# Antibody variants against a Hyphomicrobiales RNA-binding protein

A tryptophan on a helix marked one side of the site that this antibody Fv was modelled to occupy on an RNA-binding protein from Hyphomicrobiales. The site also took in arginine-bearing loops and hydrophobic stretches of strand. Every structure and binding outcome here came from computation, and none from experiment.

Target sequence: MAVRQRLDKWLWFARVASSRSLAARLVAEGHVRLNARRVETPAKPVQPGDVLTIALERQVRVLKILAPGTHRGGFPEASLLFEDLTSRSQS

Starting antibody: VH: EVQLVQSGAEVKKPGASVKVSCKASGYTFTDHEMHWVRQAPGQGLEWIGGIYPEDGYAYYRRKFQGRVTMTADTSTSTVYMELSSLRSEDTAVYYCARYVQKLFKFSGSLLYWGQGTLVTVSS VL: DVQVTQSPSSLSASVGDRVTITCRSSQSLLSSERNNFLSWYLHKPGKAPQLLIYDATSRESGVPDRFSGSGSGTDFTLTISSLQPEDFATYYCLQDYGSDWTFGQGTKVEIK

Predicted structure:
């Protein structure tokens, strides 16, 4: 059964955001799309297979969720949580 | 302004333990990793490990596994590094340093440093 | 285990010289996300280390523009375009890619 996880926690575990509070703010301020739809709820459940688009200023990152996180560790652990699709997006 | 204030110098005997503190201010303590780095006399910098205070998860350089423990006390905004089974080669200045990761970067850097704590291990 | 090796171990230079220090990693520090897990530090006796460069090429705020970082993957360079008297120090690279973070062994830059 797929484990659902809060979007803001996942962004933090994946090291996309440097803090839990920044992750929540990015979502609340409308900088994240989940499967192409804007999400403004930091607690929005996400799961493996979901695609996130994170955009701020002139920078965009497109990540496919591969797994939920369990803690915030170093990059090797974080890199297992996603597949980076950014190279396929327009900048 | 971010400040990291470490506990004072320690003198220890071989086989003892030392616990160095690093009190943080000027930022949200639980939002950022804290790392420890040391420099022995005549040697280069050496990373020891780090901790993320939000969940208390710590990870250590392999050579220190089993001898080092890092903890965080969110009520006092203080990180501790305890090194046990001390040897003369553990004589060093120990620094805490706050890891900073810029938005949209997966990598980071050690931007803010404590003043250093001299630990001397001698018979 | 990711190891980084600096070259040279030490050098002597005059004020105004261009100084180049290299850091070589045993494996690529470049993620598929175009981040290099490499930073550069300056360290003087009796003082805490000071961050100069993060993400291999980005200068930290307040660091003089004579300092620059270049390279990607396994080969990285710190350049001081015109050495100043205050640049006498030991320089270190740090990789933060692996589970064991490692500093290079350091490069001591001596004036004259």
């Amino acid at each position: 059964m797929a484990v659902r996880q809060r979007l803001d926690k996942w962004l933090w575990f994946a090291r996309v955001a440097s803090s839990r509070s920044l992750a929540a703010r990015l979502v609340a301020e409308g900088h994240v799309r989940l499967n192409a739809r804007r999400v403004e709820t930091p607690a929005k459940p996400v799961q493996p297979g979901d695609v996130l688009t994170i955009a701020l200023e002139r920078q965009v990152r497109v990540l496919k969720i591969l797994a939920p996180g369990t803690h915030r560790g170093g990059f090797p652990e974080a890199s297992l949580l996603f597949e980076d699709l950014t190279s396929r997006s327009q900048s | 302004e971010v400040q990291l204030v470490q506990s004072g110098a320690e003198v220890k005997k071989p086989g003892a333990s030392v616990k160095v503190s690093c009190k943080a201010s000027g930022y949200t303590f639980t939002d950022h990793e804290m790392h420890w780095v040391r420099q022995a006399p005549g040697q280069g910098l050496e990373w020891i490990g780090g901790i993320y205070p939000e969940d208390g998860y710590a990870y250590y350089r392999r050579k220190f596994q089993g001898r080092v423990t890092m903890t965080a006390d969110t009520s006092t905004s203080t990180v501790y590094m305890e090194l046990s089974s001390l040897r003369s080669e553990d004589t060093a200045v120990y620094y805490c340093a706050r890891y900073v990761q810029k938005l949209f970067k997966f990598s980071g850097s050690l931007l803010y440093w404590g003043q250093g704590t001299l630990v001397t291990v001698s018979s | 285990d990711v190891q980084v090796t600096q070259s040279p171990s030490s050098l002597s230079a005059s004020v105004g010289d261009r100084v180049t220090i290299t850091c070589r990693s045993s494996q690529s520090l470049l993620s598929s996300e175009r981040n290099n897990f490499l930073s550069w530090y300056l360290h003087k006796p009796g003082k805490a280390p000071q961050l100069l460069i993060y993400d291999a090429t980005s200068r930290e705020s307040g660091v003089p523009d004579r300092f620059s970082g270049s390279g990607s993957g396994t080969d990285f360079t710190l350049t001081i375009s015109s050495l100043q008297p205050e640049d006498f120090a030991t320089y270190y690279c740090l990789q933060d890619y692996g589970s064991d973070w490692t500093f290079g062994q350091g490069t001591k830059v001596e004036i004259k």

Numbering runs sequentially along each chain rather than by an antibody scheme. Binder residues are marked heavy or light, and all others belong to the target.

In the starting model, heavy Tyr52 lay against Trp12, while heavy Leu103 and Phe104 of CDR-H3 covered the surface around target Leu56. Light Phe37 and Tyr97 rested on target Phe75.

## Round 1: heavy Gln101Tyr

The binder with heavy Gln101Tyr was predicted to fall far short of the running best, at this point the starting design. In CDR-H3, the glutamine had hydrogen-bonded to Arg72 and the backbone of Arg15 while resting on Ser18. The variant could not be placed reliably on the target. A rigid phenol ring probably could not reproduce the amide's bonding geometry.

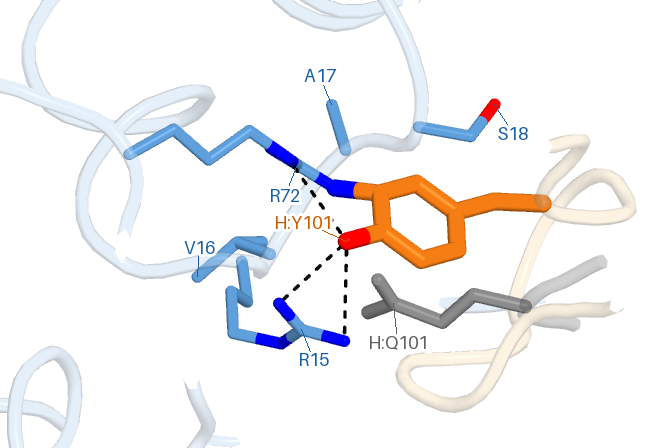
Heavy Gln101Tyr, with the old side chain in gray, the new one in orange, and target residues including Arg15, Ser18 and Arg72 in blue. Dashes in these pictures mark polar contacts in a single prediction; only those that persist from model to model count as bonds in the text.

## Round 2: heavy Phe106Leu

Within the binder, the heavy Phe106Leu change sharply decreased predicted affinity. This CDR-H3 ring had sat among Arg15, Val16, Arg61, Phe75 and Phe82, and no dependable pose emerged without it. Leucine is also hydrophobic, which suggests that this pocket called for the size and flat face of an aromatic ring, a good partner for both phenylalanines and arginines.

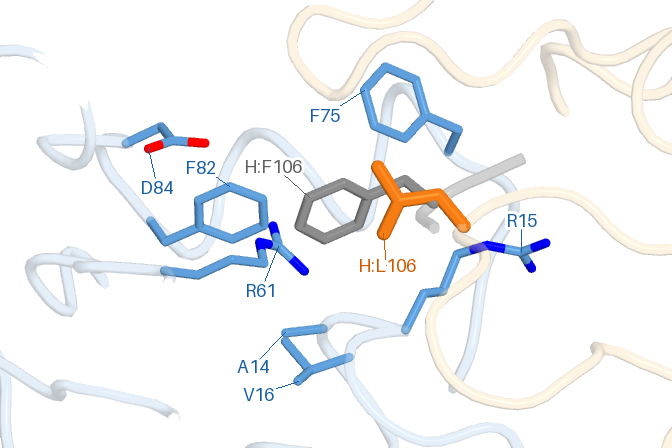
Heavy Phe106Leu among target Arg15, Val16, Arg61, Phe75 and Phe82.

## Round 3: light Glu33Asn

With light Glu33Asn, modelled binding was essentially unaffected. The CDR-L1 glutamate had touched Arg61 and Asp84, putting its negative charge near the aspartate's. Asparagine kept the Arg61 contact, while light Ser32 reached Asp84 and heavy Asp55 reached Trp12. Any relief from repulsion may have been offset by losing an acid near Arg61. The mutation was not kept.

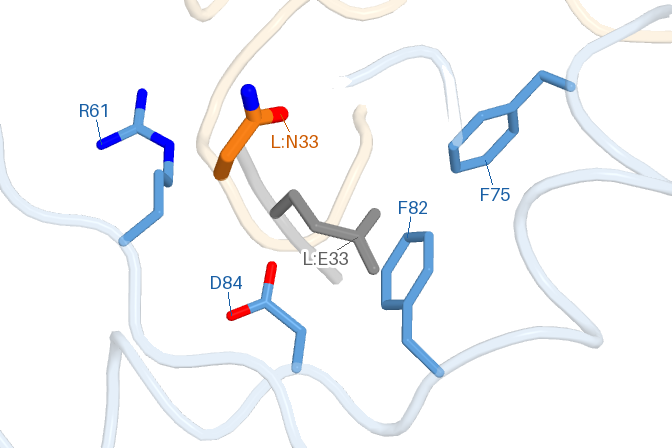
Light Glu33Asn near target Arg61, Phe75, Phe82 and Asp84.

## Round 4: light Gly98Met

For predicted binding, light Gly98Met was harmful. The CDR-L3 glycine had only grazed Pro76, and the position of the methionine variant on the target was uncertain. So faint an original contact did not explain the loss.

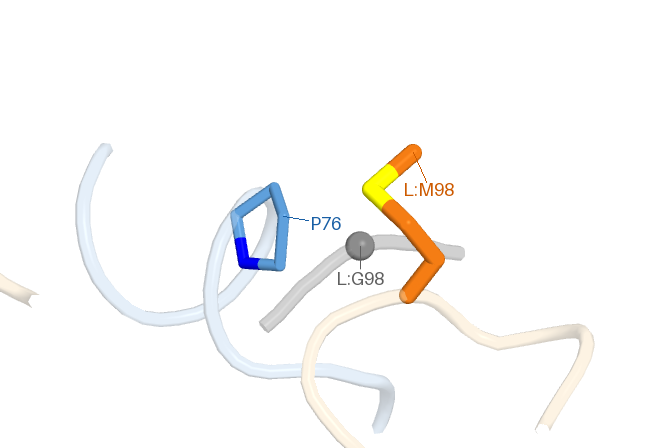
Light Gly98Met beside target Pro76.

## Round 5: heavy Glu33Leu

The binder with heavy Glu33Leu was computed to underperform the running best. From CDR-H1, the glutamate had formed salt bridges with Arg15 and Arg72. The variant gave no trustworthy pose, but leucine cannot pair with an arginine's charge, and that was the likely cost.

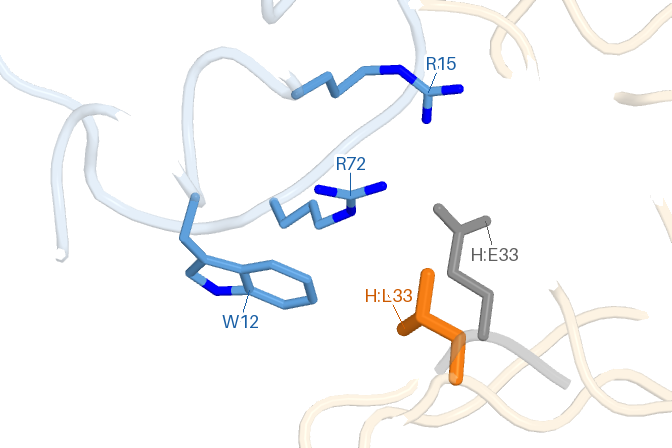
Heavy Glu33Leu with target Trp12, Arg15 and Arg72.

## Round 6: light Glu33Tyr

The light Glu33Tyr change did not appreciably alter expected affinity. Where glutamate had met Arg61 and Asp84, tyrosine lay against Val16, Leu63, Phe75 and Phe82. It hydrogen-bonded to the Ala14 backbone and, through its own backbone, to Arg61.

The antibody also shifted. Heavy Tyr52 traded packing against Arg72 for contacts with Arg20, heavy Asp31 moved its packing from Ser19 to Ser21, and heavy Glu33 lost its salt bridge to Arg15. Gains and losses apparently cancelled, and the starting design remained the running best.

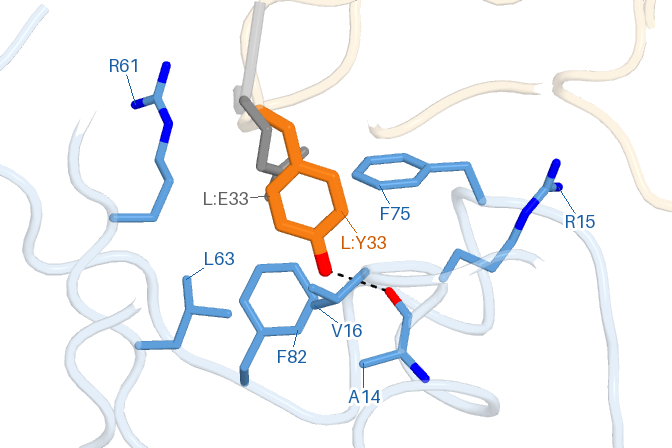
Light Glu33Tyr, with the old binder laid onto the new pose, among target Ala14, Val16, Arg61, Leu63, Phe75 and Phe82.

## Round 7: light Asn35Glu

With light Asn35Glu, predicted binding improved greatly, and the variant became the running best. This CDR-L1 position only brushed Arg61, both before and after. Elsewhere, heavy Phe104 gained contact with Val60, light Glu33 with Phe75, and light Tyr97 with Pro76. Attraction between the new carboxylate and Arg61 was a plausible contributor, although the direct contact was too slight to account for so large a gain.

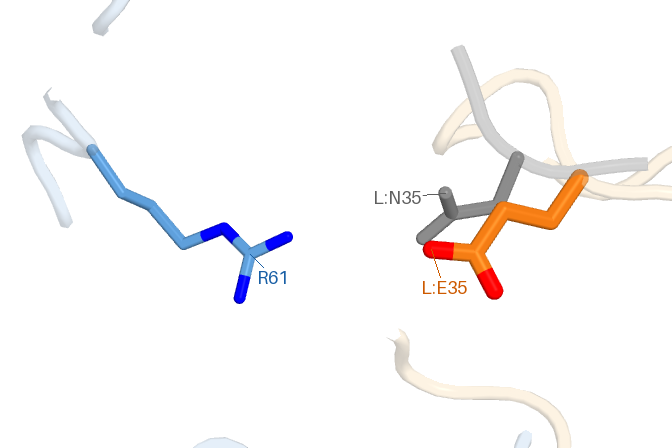
Light Asn35Glu beside target Arg61.

## Round 8: heavy Glu54Leu

For modelled binding, heavy Glu54Leu was beneficial, and it was carried forward with light Asn35Glu. The CDR-H2 glutamate had lain against Trp12 and Arg20, forming a salt bridge with the latter. Leucine kept only the Trp12 contact, and heavy Phe104 slipped off Ala55. A nonpolar neighbour for the indole ring seemed to be worth more than the salt bridge, perhaps because a carboxylate must shed water to pack there.

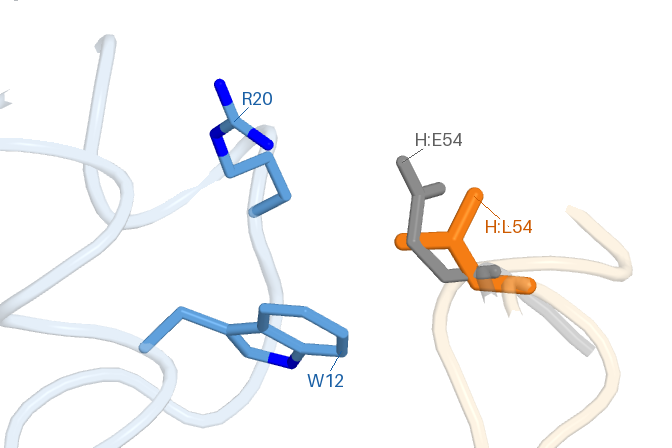
Heavy Glu54Leu with target Trp12 and Arg20.

## Round 9: light Glu33Tyr

The binder with light Glu33Tyr, now on top of light Asn35Glu + heavy Glu54Leu, was predicted to underperform the running best by a wide margin. Tyrosine kept the glutamate's contacts with Phe75, Phe82 and Asp84, and replaced the charge conflict at Asp84 with a hydrogen bond. However, heavy Leu103 left Leu56, and heavy Phe104 lost Ile54 and Gln59 while picking up Glu57.

The likely cost was this loosening of CDR-H3 from the target's strands. A mutation tolerated in round 6 thus fared badly in a different background.

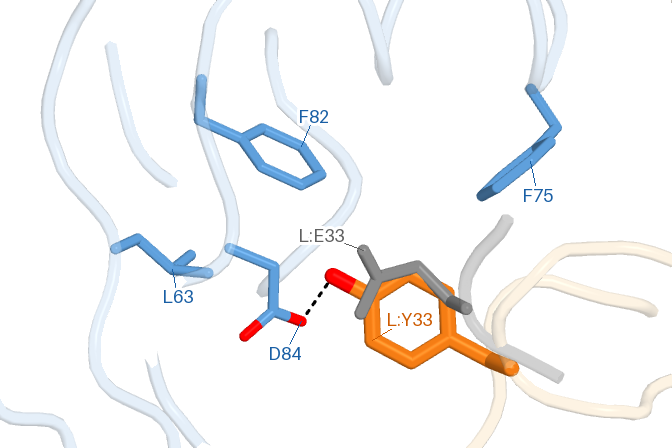
Light Glu33Tyr near target Leu63, Phe75, Phe82 and Asp84.

## Round 10: light Ser31Asp

Within the binder, the light Ser31Asp change increased computed affinity and joined the running best. The aspartate in CDR-L1 kept the serine's contact with Phe75 but brought a negative charge near Asp84. Meanwhile, light Glu33 lost both its Phe75 contact and its own unfavorable approach to Asp84.

Across the interface, heavy Tyr52 gained a hydrogen bond to the Ser18 backbone, and heavy Asp55 met Trp12 and bonded to the Arg72 backbone. The backbone of heavy Phe106 lost a bond to Arg15. The benefit may have come from this wider resettling, since the aspartate's own contacts did not explain it.

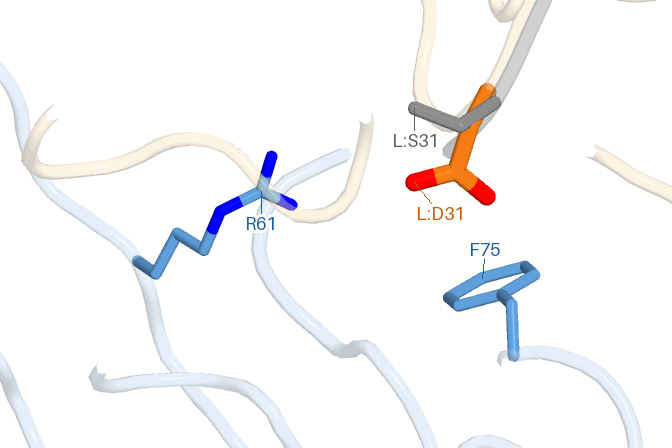
Light Ser31Asp, with the old binder laid onto the new pose, near target Arg61 and Phe75.

## Round 11: heavy Tyr59Leu

With heavy Tyr59Leu, predicted binding suffered. The CDR-H2 tyrosine had spanned Gly73 and Gly74, whereas leucine reached only Gly73. Glycines leave the backbone exposed, and a flat ring probably covered that stretch better than a shorter, branched side chain.

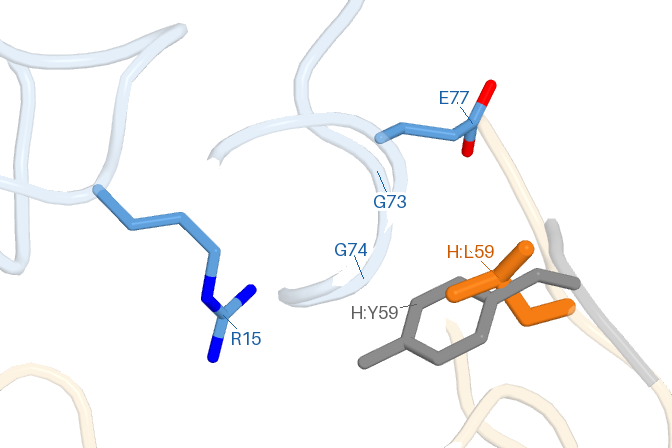
Heavy Tyr59Leu with target Arg15, Gly73, Gly74 and Glu77.

## Round 12: heavy Asp55Glu

For expected binding, heavy Asp55Glu was very harmful. Glutamate preserved the charge and the Trp12 contact at this CDR-H2 position but lost the hydrogen bond to the Arg72 backbone. The extra methylene presumably carried the carboxylate out of register with a backbone partner that had little freedom to follow.

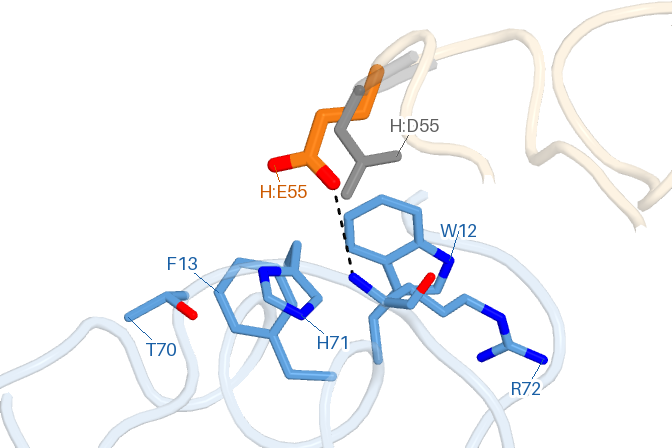
Heavy Asp55Glu near target Trp12, His71 and Arg72.

## Round 13: light Gly98His

The binder with light Gly98His roughly matched the running best in predicted binding and was not kept. Like glycine, histidine only skimmed Pro76, and light Arg34 lost a hydrogen bond to the Val60 backbone at no evident cost. Bulk alone therefore seemed a poor explanation for the methionine result in round 4, although the backgrounds differed.

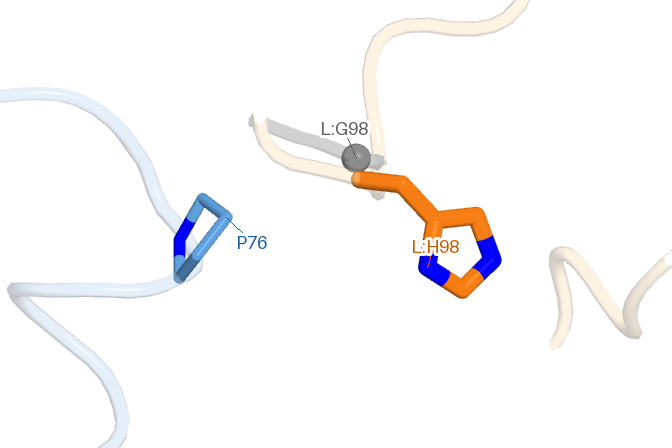
Light Gly98His beside target Pro76.

## Round 14: heavy Tyr52Asn

The heavy Tyr52Asn change left modelled affinity about where it was, and the running best stood. Asparagine in CDR-H2 still touched Trp12 and Arg72, but gave up the tyrosine's hydrogen bonds to Trp12 and the Ser18 backbone. It bonded instead to the Arg72 backbone, which heavy Asp55 released. Heavy Tyr57 gained contact with Arg72, and heavy Leu103 with Leu26.

Unlike in round 12, the Arg72 backbone received a replacement partner, which may be why the exchange was tolerated.

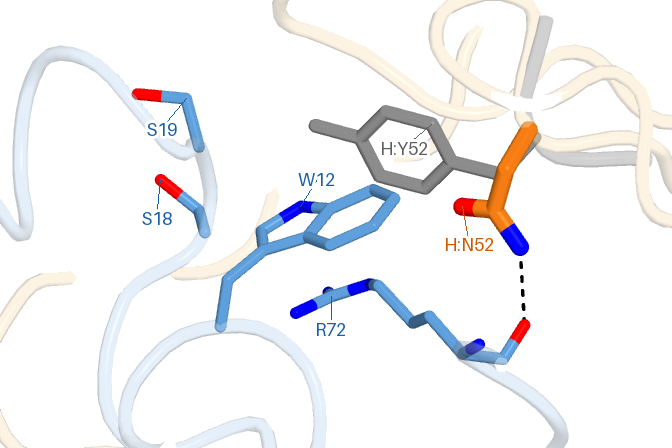
Heavy Tyr52Asn with target Trp12, Ser18, Ser19 and Arg72.

## Round 15: heavy Gln101Leu

With heavy Gln101Leu, predicted binding suffered badly. The hydrogen bonds to Arg72 and the Arg15 backbone disappeared, and leucine made only glancing contact with those residues and Ser18. Since leucine is close to glutamine in size, this result and round 1 together pointed to the amide as the feature that mattered.

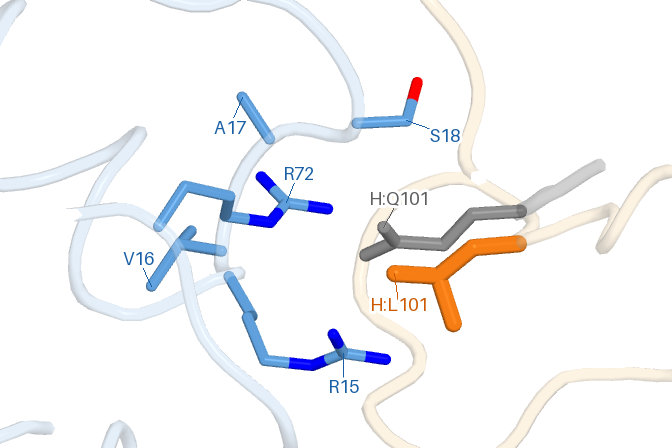
Heavy Gln101Leu near target Arg15, Ser18 and Arg72.

## The resulting design

The best design overall carried light Asn35Glu + heavy Glu54Leu + light Ser31Asp. It was predicted to bind far better than the start, with a confidently modelled interface. In that model, light Glu35 formed a salt bridge with Arg61, supporting the electrostatic reading of round 7, and heavy Leu54 touched both Trp12 and Arg20.

Final antibody: VH: EVQLVQSGAEVKKPGASVKVSCKASGYTFTDHEMHWVRQAPGQGLEWIGGIYPLDGYAYYRRKFQGRVTMTADTSTSTVYMELSSLRSEDTAVYYCARYVQKLFKFSGSLLYWGQGTLVTVSS VL: DVQVTQSPSSLSASVGDRVTITCRSSQSLLDSERENFLSWYLHKPGKAPQLLIYDATSRESGVPDRFSGSGSGTDFTLTISSLQPEDFATYYCLQDYGSDWTFGQGTKVEIK

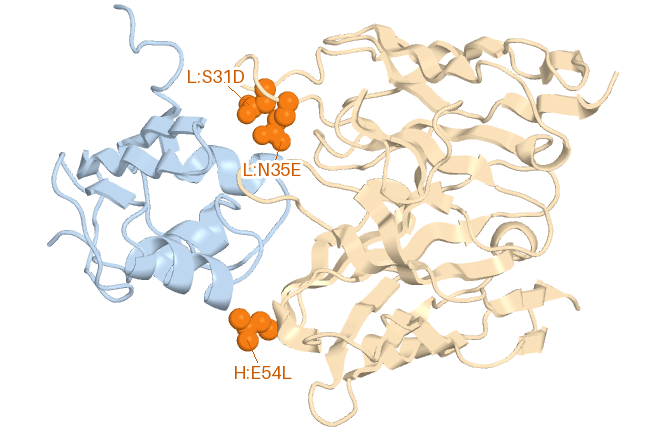
The whole final complex, with the target in pale blue, the binder in pale orange, and the side chains that differ from the start as orange spheres.

## What the target wanted from a binder

Around Arg15 and Arg72, the predictions favored precisely placed polar groups: an acid at heavy 33, glutamine at heavy 101 and the short aspartate at heavy 55. They favored aromatic rings at heavy 106, in the pocket by Phe75 and Phe82, and at heavy 59, over Gly73 and Gly74. Hydrophobic packing by heavy Leu103 and Phe104 also appeared important, though neither was mutated.

Predicted gains came from leucine at heavy 54, beside Trp12, and from acids at light 35, near Arg61, and light 31, beside Phe75. Heavy 52 tolerated asparagine.

The predictions argued against replacing the polar anchors with hydrophobic residues, swapping the rings at heavy 59 or 106 for leucine, lengthening heavy Asp55, or placing methionine at light 98. Tyrosine at light 33 was neutral at best, and fared badly when CDR-H3 lost contact with the strands.